The target was a DUF2247 domain-containing protein from Bacillaceae.

Target sequence: MNQGAVVWQFEKRKWRFGILAYLKMKHLDDFGELLNKVTEVYADFNYPEDMNSLINYLPPKDGYNPSQYSKDENLVRLINIFNDFLNKEQQNLQNDMTL

Starting binder sequence: MDEEEEEEYSEEDRVFLRLMRAFHESIVDLIREVKERGDTSKIEEVEEAIDRFARMFRRLIEDVDNPELKEKLSEKLDRNVKELEEKLEELR

All structures and binding effects here are model predictions, and experiments might show something different.

## Design 1

The starting binder, as template, received tyrosine in place of Phe23 and histidine in place of Arg37 on helix 2, and lysine in place of Arg59 on helix 3. Phe23 had packed against target Trp15 and Ile19, Arg37 had grazed the target's N-terminus, and Arg59 had formed salt bridges with target Glu40 and Asp44.

The set was predicted to be harmless, and the template stayed. Tyr23 kept target Trp15, Lys59 kept target Asp44, and His37 made no lasting contact, suggesting that the lost interactions were dispensable.

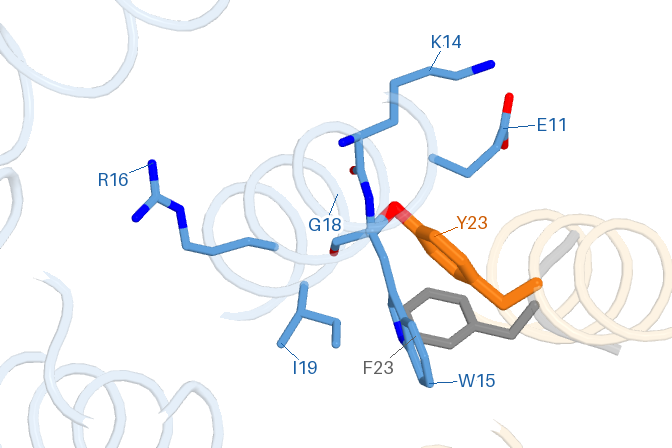
Tyrosine (orange) in place of binder Phe23 (gray), with target residues in blue, including Trp15 and Ile19. Only one of the repeated predictions is pictured each time, with dashes for its possible hydrogen bonds; the discussion ignores those that don't recur across predictions.

## Design 2

Helix 2 took lysine in place of Glu12, which had touched target Met25 and paired with target Lys26, and valine in place of Leu30, which had rested on target Trp8.

Predicted affinity decreased sharply, and both mutations were dropped. Lys12 retained only target Met25, while Val30 still reached target Trp8. Turning a salt bridge into a pair of like charges was a plausible cause, though the shorter valine may have contributed.

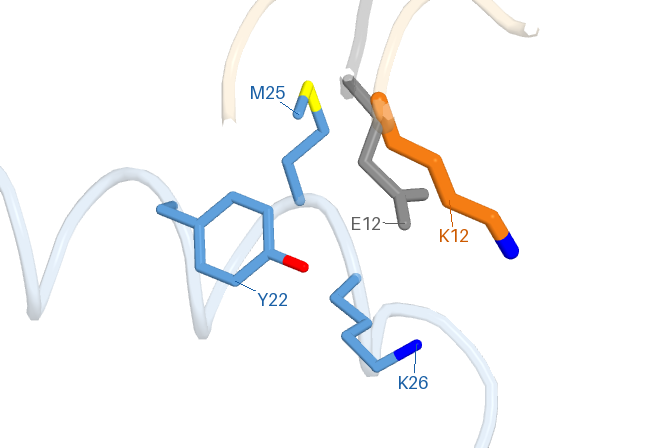
Lysine in place of binder Glu12, beside target Tyr22, Met25 and Lys26.

## Design 3

This design had glutamine in place of Leu19 on helix 2, with leucine in place of Glu48 and phenylalanine in place of Met56 on helix 3. Leu19 had covered target Gly18 and Ile19, Glu48 had hydrogen-bonded to target Asn46, and Met56 had lain against target Ile19, Asp44 and Phe45.

The calculation strongly disfavored it, and the template stood. No reliable binding arrangement emerged to inspect. A polar amide on a nonpolar patch, a lost hydrogen bond or a bulky ring could each have been responsible.

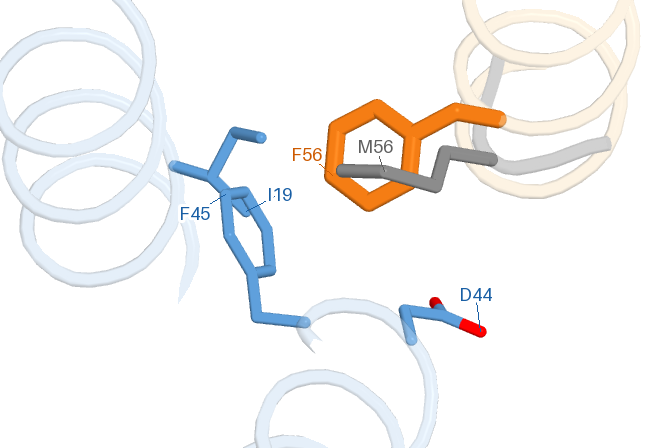
Phenylalanine in place of binder Met56, with target Ile19, Asp44 and Phe45.

## Design 4

The mutations were threonine in place of the peripheral Arg37, leucine in place of Met56, from the target's Ile19 and Phe45 patch, and glycine in place of Asp63. Near the end of helix 3, Asp63 had made a salt bridge to target Lys37 and a backbone hydrogen bond to target Lys26.

The design ranked about level with the template, which was kept. Thr37 stayed clear of the target, Leu56 touched only target Ile19, and Gly63 preserved the backbone bond. The salt bridge therefore appeared nonessential.

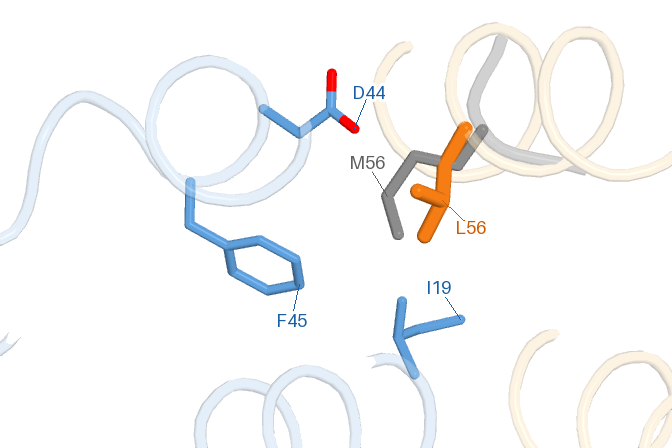
Leucine in place of binder Met56, near target Ile19, Asp44 and Phe45.

## Design 5

Helix 3 received isoleucine in place of Ala49, which had sat against target Trp8, and lysine in place of Asp63, the partner of target Lys26 and Lys37.

The pair was predicted to be very harmful and was discarded. The binder's placement became too uncertain to assign contacts. Lys63 may have been repelled by the target's lysines, a penalty glycine would have escaped, or Ile49 may have crowded the target's tryptophan.

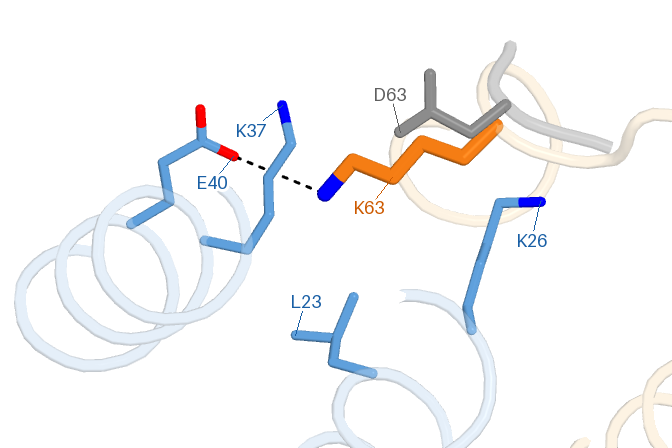
Lysine in place of binder Asp63, with target Leu23, Lys26, Lys37 and Glu40.

## Design 6

The binder carried isoleucine in place of Phe16, which had packed from helix 2 against target Tyr22, and tyrosine in place of Asp39, a loop residue without a stable contact. It also had tryptophan in place of Asp63, between the target's lysines.

It ranked far lower and was set aside. Ile16 still met target Tyr22, Tyr39 touched target Met1, and Trp63 lay against target Leu23 and Lys37. Binder Glu12 lost its salt bridge to target Lys26, so the large indole may have disturbed this end of the interface, although losing the ring at position 16 could also have mattered.

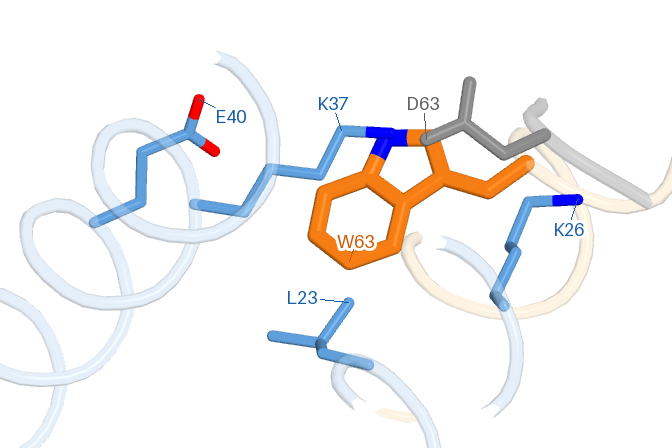
Tryptophan in place of binder Asp63, among target Leu23, Lys26, Lys37 and Glu40.

## Design 7

This design put methionine in place of Leu30, beside target Trp8, and lysine in place of Glu62, a helix 3 residue with no persistent target contact.

Predicted affinity increased, and this became the template. Met30 stayed on target Trp8, which gained binder Val34, Lys42 and Glu45 as neighbors while losing Ala49. Flexible methionine may have let the ring settle more snugly. Lys62 remained out of contact, but its change in charge was not tested separately.

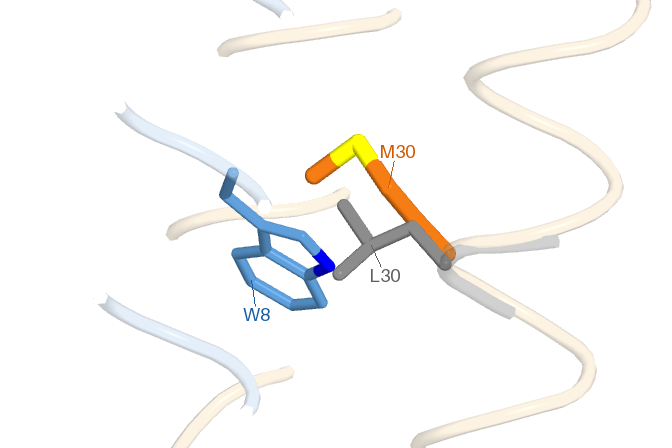
Methionine in place of binder Leu30, next to target Trp8.

## Design 8

Helix 2 took serine in place of Glu11, which had leaned on target Met25, and threonine in place of Ser26, which had packed against and hydrogen-bonded to target Trp15.

The calculation disfavored the pair, so neither was kept. Ser11 scarcely reached target Met25, and Thr26 touched target Trp15 without the hydrogen bond. Shortening one side chain and branching the other may each have loosened the fit.

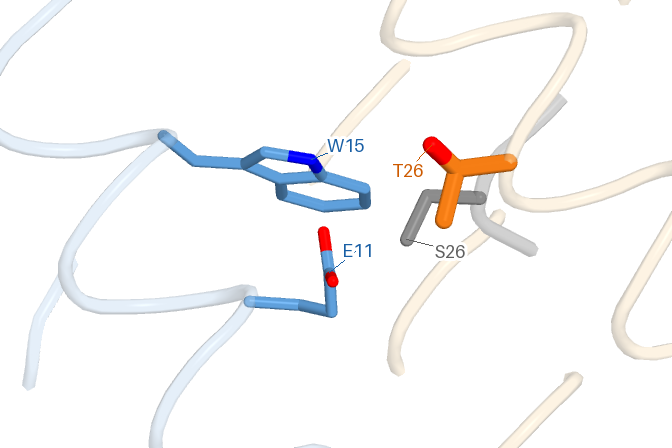
Threonine in place of binder Ser26, with target Glu11 and Trp15.

## Design 9

The only mutation was methionine in place of Phe23, whose ring had spanned target Trp15 and Ile19.

It was predicted to boost binding and was carried forward. Met23 touched only target Trp15, while binder Leu60 picked up target Ile19 and binder Glu48 regained its hydrogen bond to target Asn46. Since tyrosine had brought no evident benefit here, a slimmer, flexible chain probably let the helices seat better than a ring did.

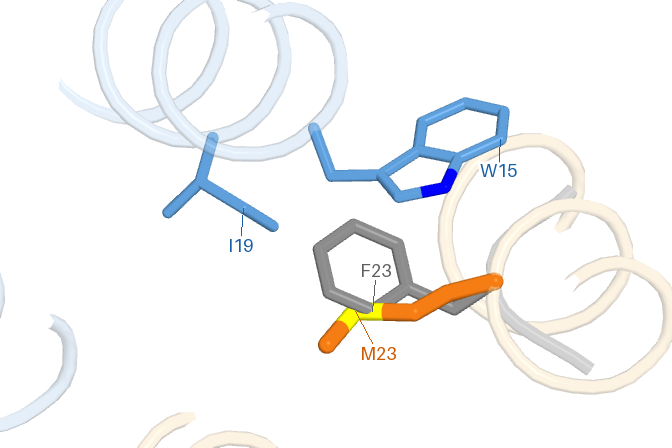
Methionine in place of binder Phe23, beside target Trp15 and Ile19.

## Design 10

The template received isoleucine in place of Met30, on target Trp8, and lysine in place of Arg55, which had just brushed target Asp44 from helix 3.

This design ranked lower and was dropped. Ile30 contacted target Val7 and Trp8, and Lys55 sat apart from the target. The hydrogen bonds from binder Ser26 to target Trp15 and binder Glu48 to target Asn46 disappeared. Together with the valine result, this suggested that branching near the backbone suited position 30 poorly, though neither was tested alone.

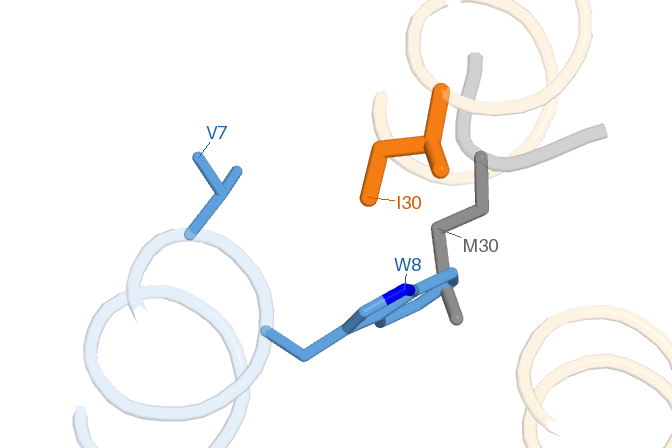
Isoleucine in place of binder Met30, with target Val7 and Trp8.

## Design 11

Helix 3 had glutamine in place of Glu45, a neighbor of target Trp8, and valine in place of Phe57, which had touched target Ile19.

Predicted affinity was essentially unchanged, as was the template. Gln45 still packed against target Trp8, while Val57 withdrew from the interface. Neither the charge at 45 nor the ring at 57 seemed necessary.

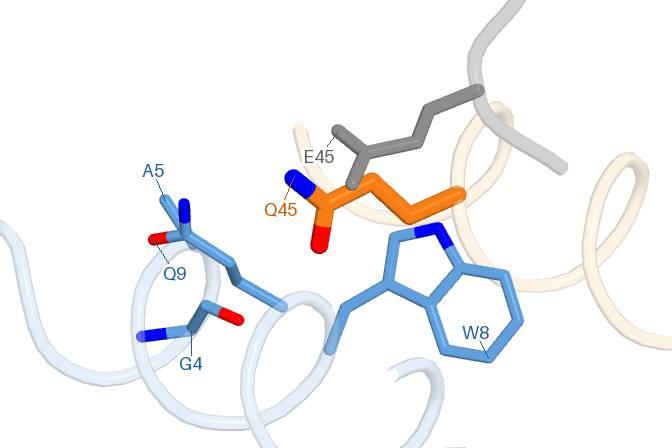
Glutamine in place of binder Glu45, near target Gly4, Ala5, Trp8 and Gln9.

## Design 12

Helix 3 took tyrosine in place of Arg52, leucine in place of Met56 and leucine in place of Phe57. Arg52 had touched target Phe45 and hydrogen-bonded to the backbone of target Asp44, but lay close to the positive target Lys12. Met56 and Phe57 had shared target Ile19, with Met56 also on target Asp44 and Phe45.

The calculation favored this design, making it the template. Tyr52 nestled among target Trp8, Lys12, Trp15 and Phe45, Leu56 retained methionine's contacts, and Leu57 made no lasting ones. Exchanging charge repulsion for aromatic packing was the likeliest explanation, though the leucines may have helped.

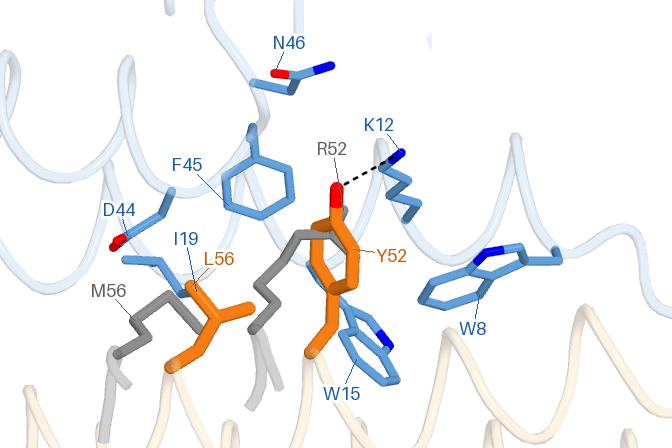
Tyrosine in place of binder Arg52 and leucine in place of binder Met56, with target Trp8, Lys12, Trp15, Ile19 and Phe45.

## Design 13

The mutations were phenylalanine in place of Glu33, leucine in place of Glu45 and valine in place of Tyr52. From helix 2, Glu33 had touched target Ala5 and Val6 and hydrogen-bonded to the latter's backbone. Glu45 had flanked target Trp8, and Tyr52 had occupied the target's aromatic cluster.

They were predicted to diminish binding and were not retained. Phe33 shifted to target Gln3 and Gly4 without the hydrogen bond, Leu45 met target Ala5 and Trp8, and Val52 reached only target Trp15. Valine was probably too small to bridge the cluster, and the lost bond may have added to the cost.

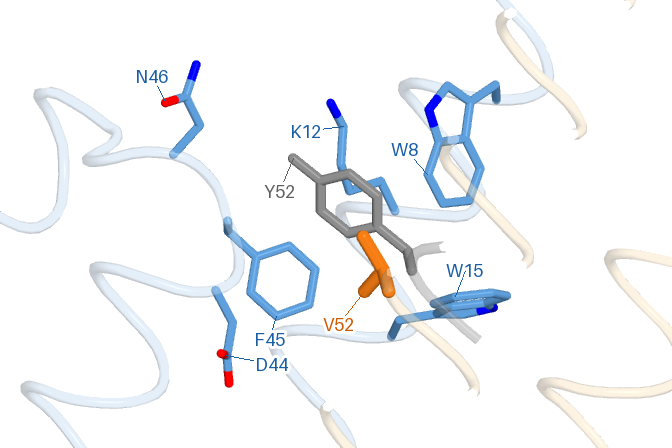
Valine in place of binder Tyr52, with target Trp8, Lys12, Trp15 and Phe45.

## Design 14

This design had only asparagine in place of Arg59, then salt-bridged to target Asp44.

The mutation was predicted to be harmless but offered no gain, so arginine stayed. Asn59 hardly reached target Asp44. The salt bridge evidently added little, perhaps because water competed for both charges.

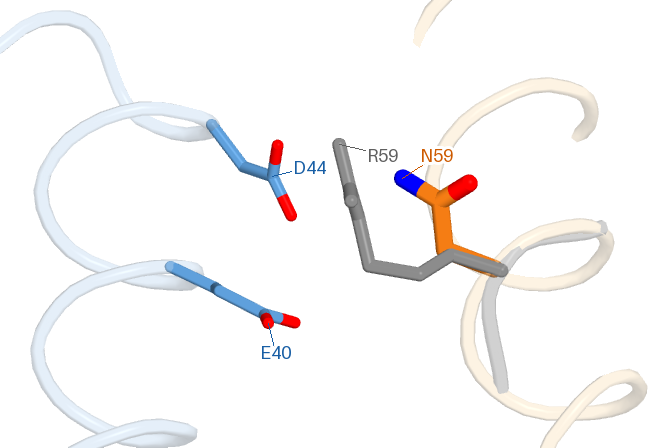
Asparagine in place of binder Arg59, near target Glu40 and Asp44.

## Design 15

The binder received asparagine in place of Ser26, which had hydrogen-bonded to target Glu11 and Trp15. It also took leucine in place of Phe53, on target Trp15 from helix 3, and phenylalanine in place of Leu56, on target Ile19, Asp44 and Phe45.

Predicted affinity decreased, and the template stood. Asn26 kept its hydrogen bond to target Trp15 but lost the one to target Glu11. Leu53 and Phe56 held their predecessors' contacts, yet binder Tyr52 left target Trp8. Extra bulk at 26 or 56 may have displaced the helices, consistent with the earlier threonine and phenylalanine designs.

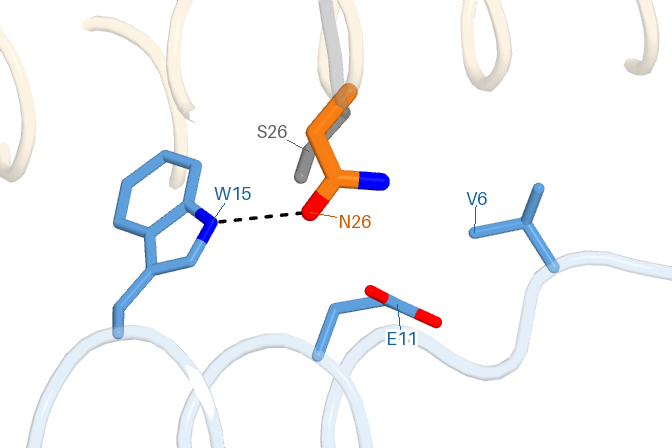
Asparagine in place of binder Ser26, with target Val6, Glu11 and Trp15.

## Design 16

The single mutation was isoleucine in place of Leu19, over target Gly18 and Ile19.

The ranking barely moved, and leucine was kept. Binder Ile19 held both contacts and added target Tyr22, while binder Arg59 paired again with target Glu40. This patch seemed to accept either nonpolar shape, with no predicted reward for the added contacts.

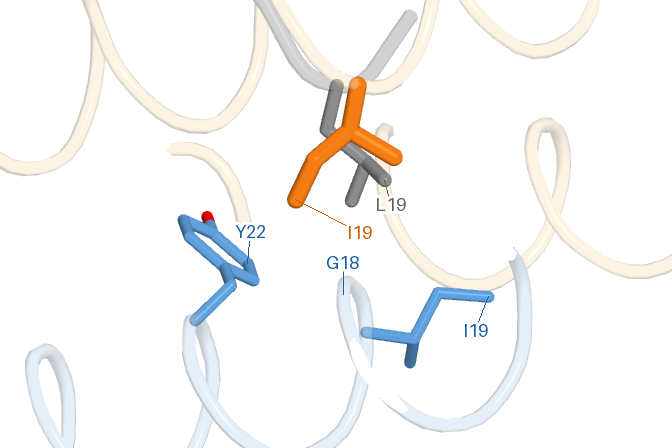
Isoleucine in place of binder Leu19, with target Gly18, Ile19 and Tyr22.

## Design 17

This design carried phenylalanine in place of Ile27, serine in place of Glu48 and isoleucine in place of Phe53. Ile27, on helix 2, and Phe53 had both packed against target Trp15, while Glu48 had touched target Trp8 and paired with target Lys12.

It was strongly disfavored by the calculation and was dropped. Phe27 reached target Trp8 and Trp15, Ile53 stayed on target Trp15, and Ser48 lost contact. Binder Ser26 no longer hydrogen-bonded to target Trp15, and binder Glu12 lost its salt bridge to target Lys26. The new ring may have wedged the interface out of register, compounding the changes on helix 3.

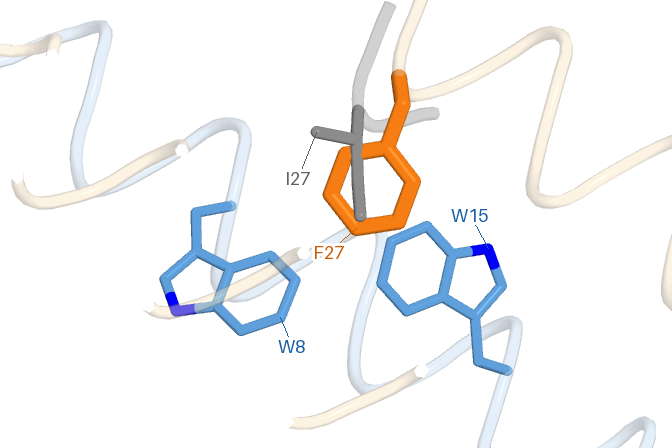
Phenylalanine in place of binder Ile27, beside target Trp8 and Trp15.

## Overall result

Design 12 was the best, ranking far higher than the start with a confidently predicted interface. It had accumulated Met23, Met30, Tyr52, Leu56, Leu57 and Lys62.

Final binder sequence: MDEEEEEEYSEEDRVFLRLMRAMHESIVDMIREVKERGDTSKIEEVEEAIDYFARLLRRLIKDVDNPELKEKLSEKLDRNVKELEEKLEELR

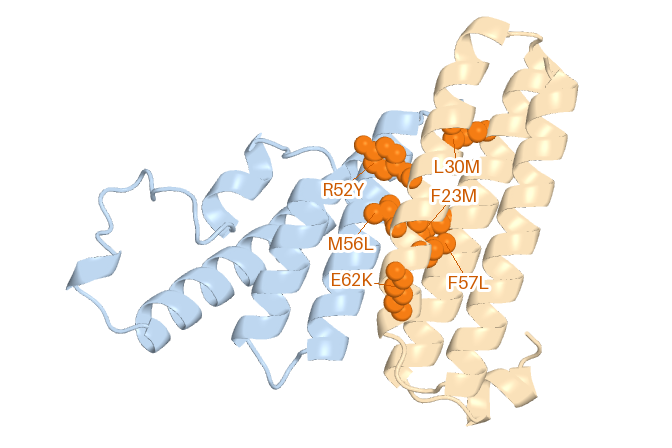
The final complex, with the target pale blue, the binder pale orange and side chains that differ from the start as orange spheres.

The predictions favored close, uncrowded packing around target Trp8, Trp15, Ile19 and Phe45. On binder helix 2, that meant flexible methionines at 23 and 30, a small hydrogen-bonding serine at 26, and leucine or isoleucine at 19. On helix 3, it meant tyrosine at 52 to bridge the target's aromatics, phenylalanine at 53 and a medium aliphatic chain at 56. Among the mutations adopted, only Met23 was tested alone.

Around this core, the favored designs kept binder Glu12 and Asp65 facing target Lys26, Glu48 facing target Lys12, and Phe16 on target Tyr22. The salt bridges at binder positions 59 and 63 appeared optional. Judging from combined mutations, the predictions argued against positive charge at 12, 52 or 63, a polar residue at 19, valine or isoleucine at 30, and added bulk at 26, 27, 49, 56 or 63.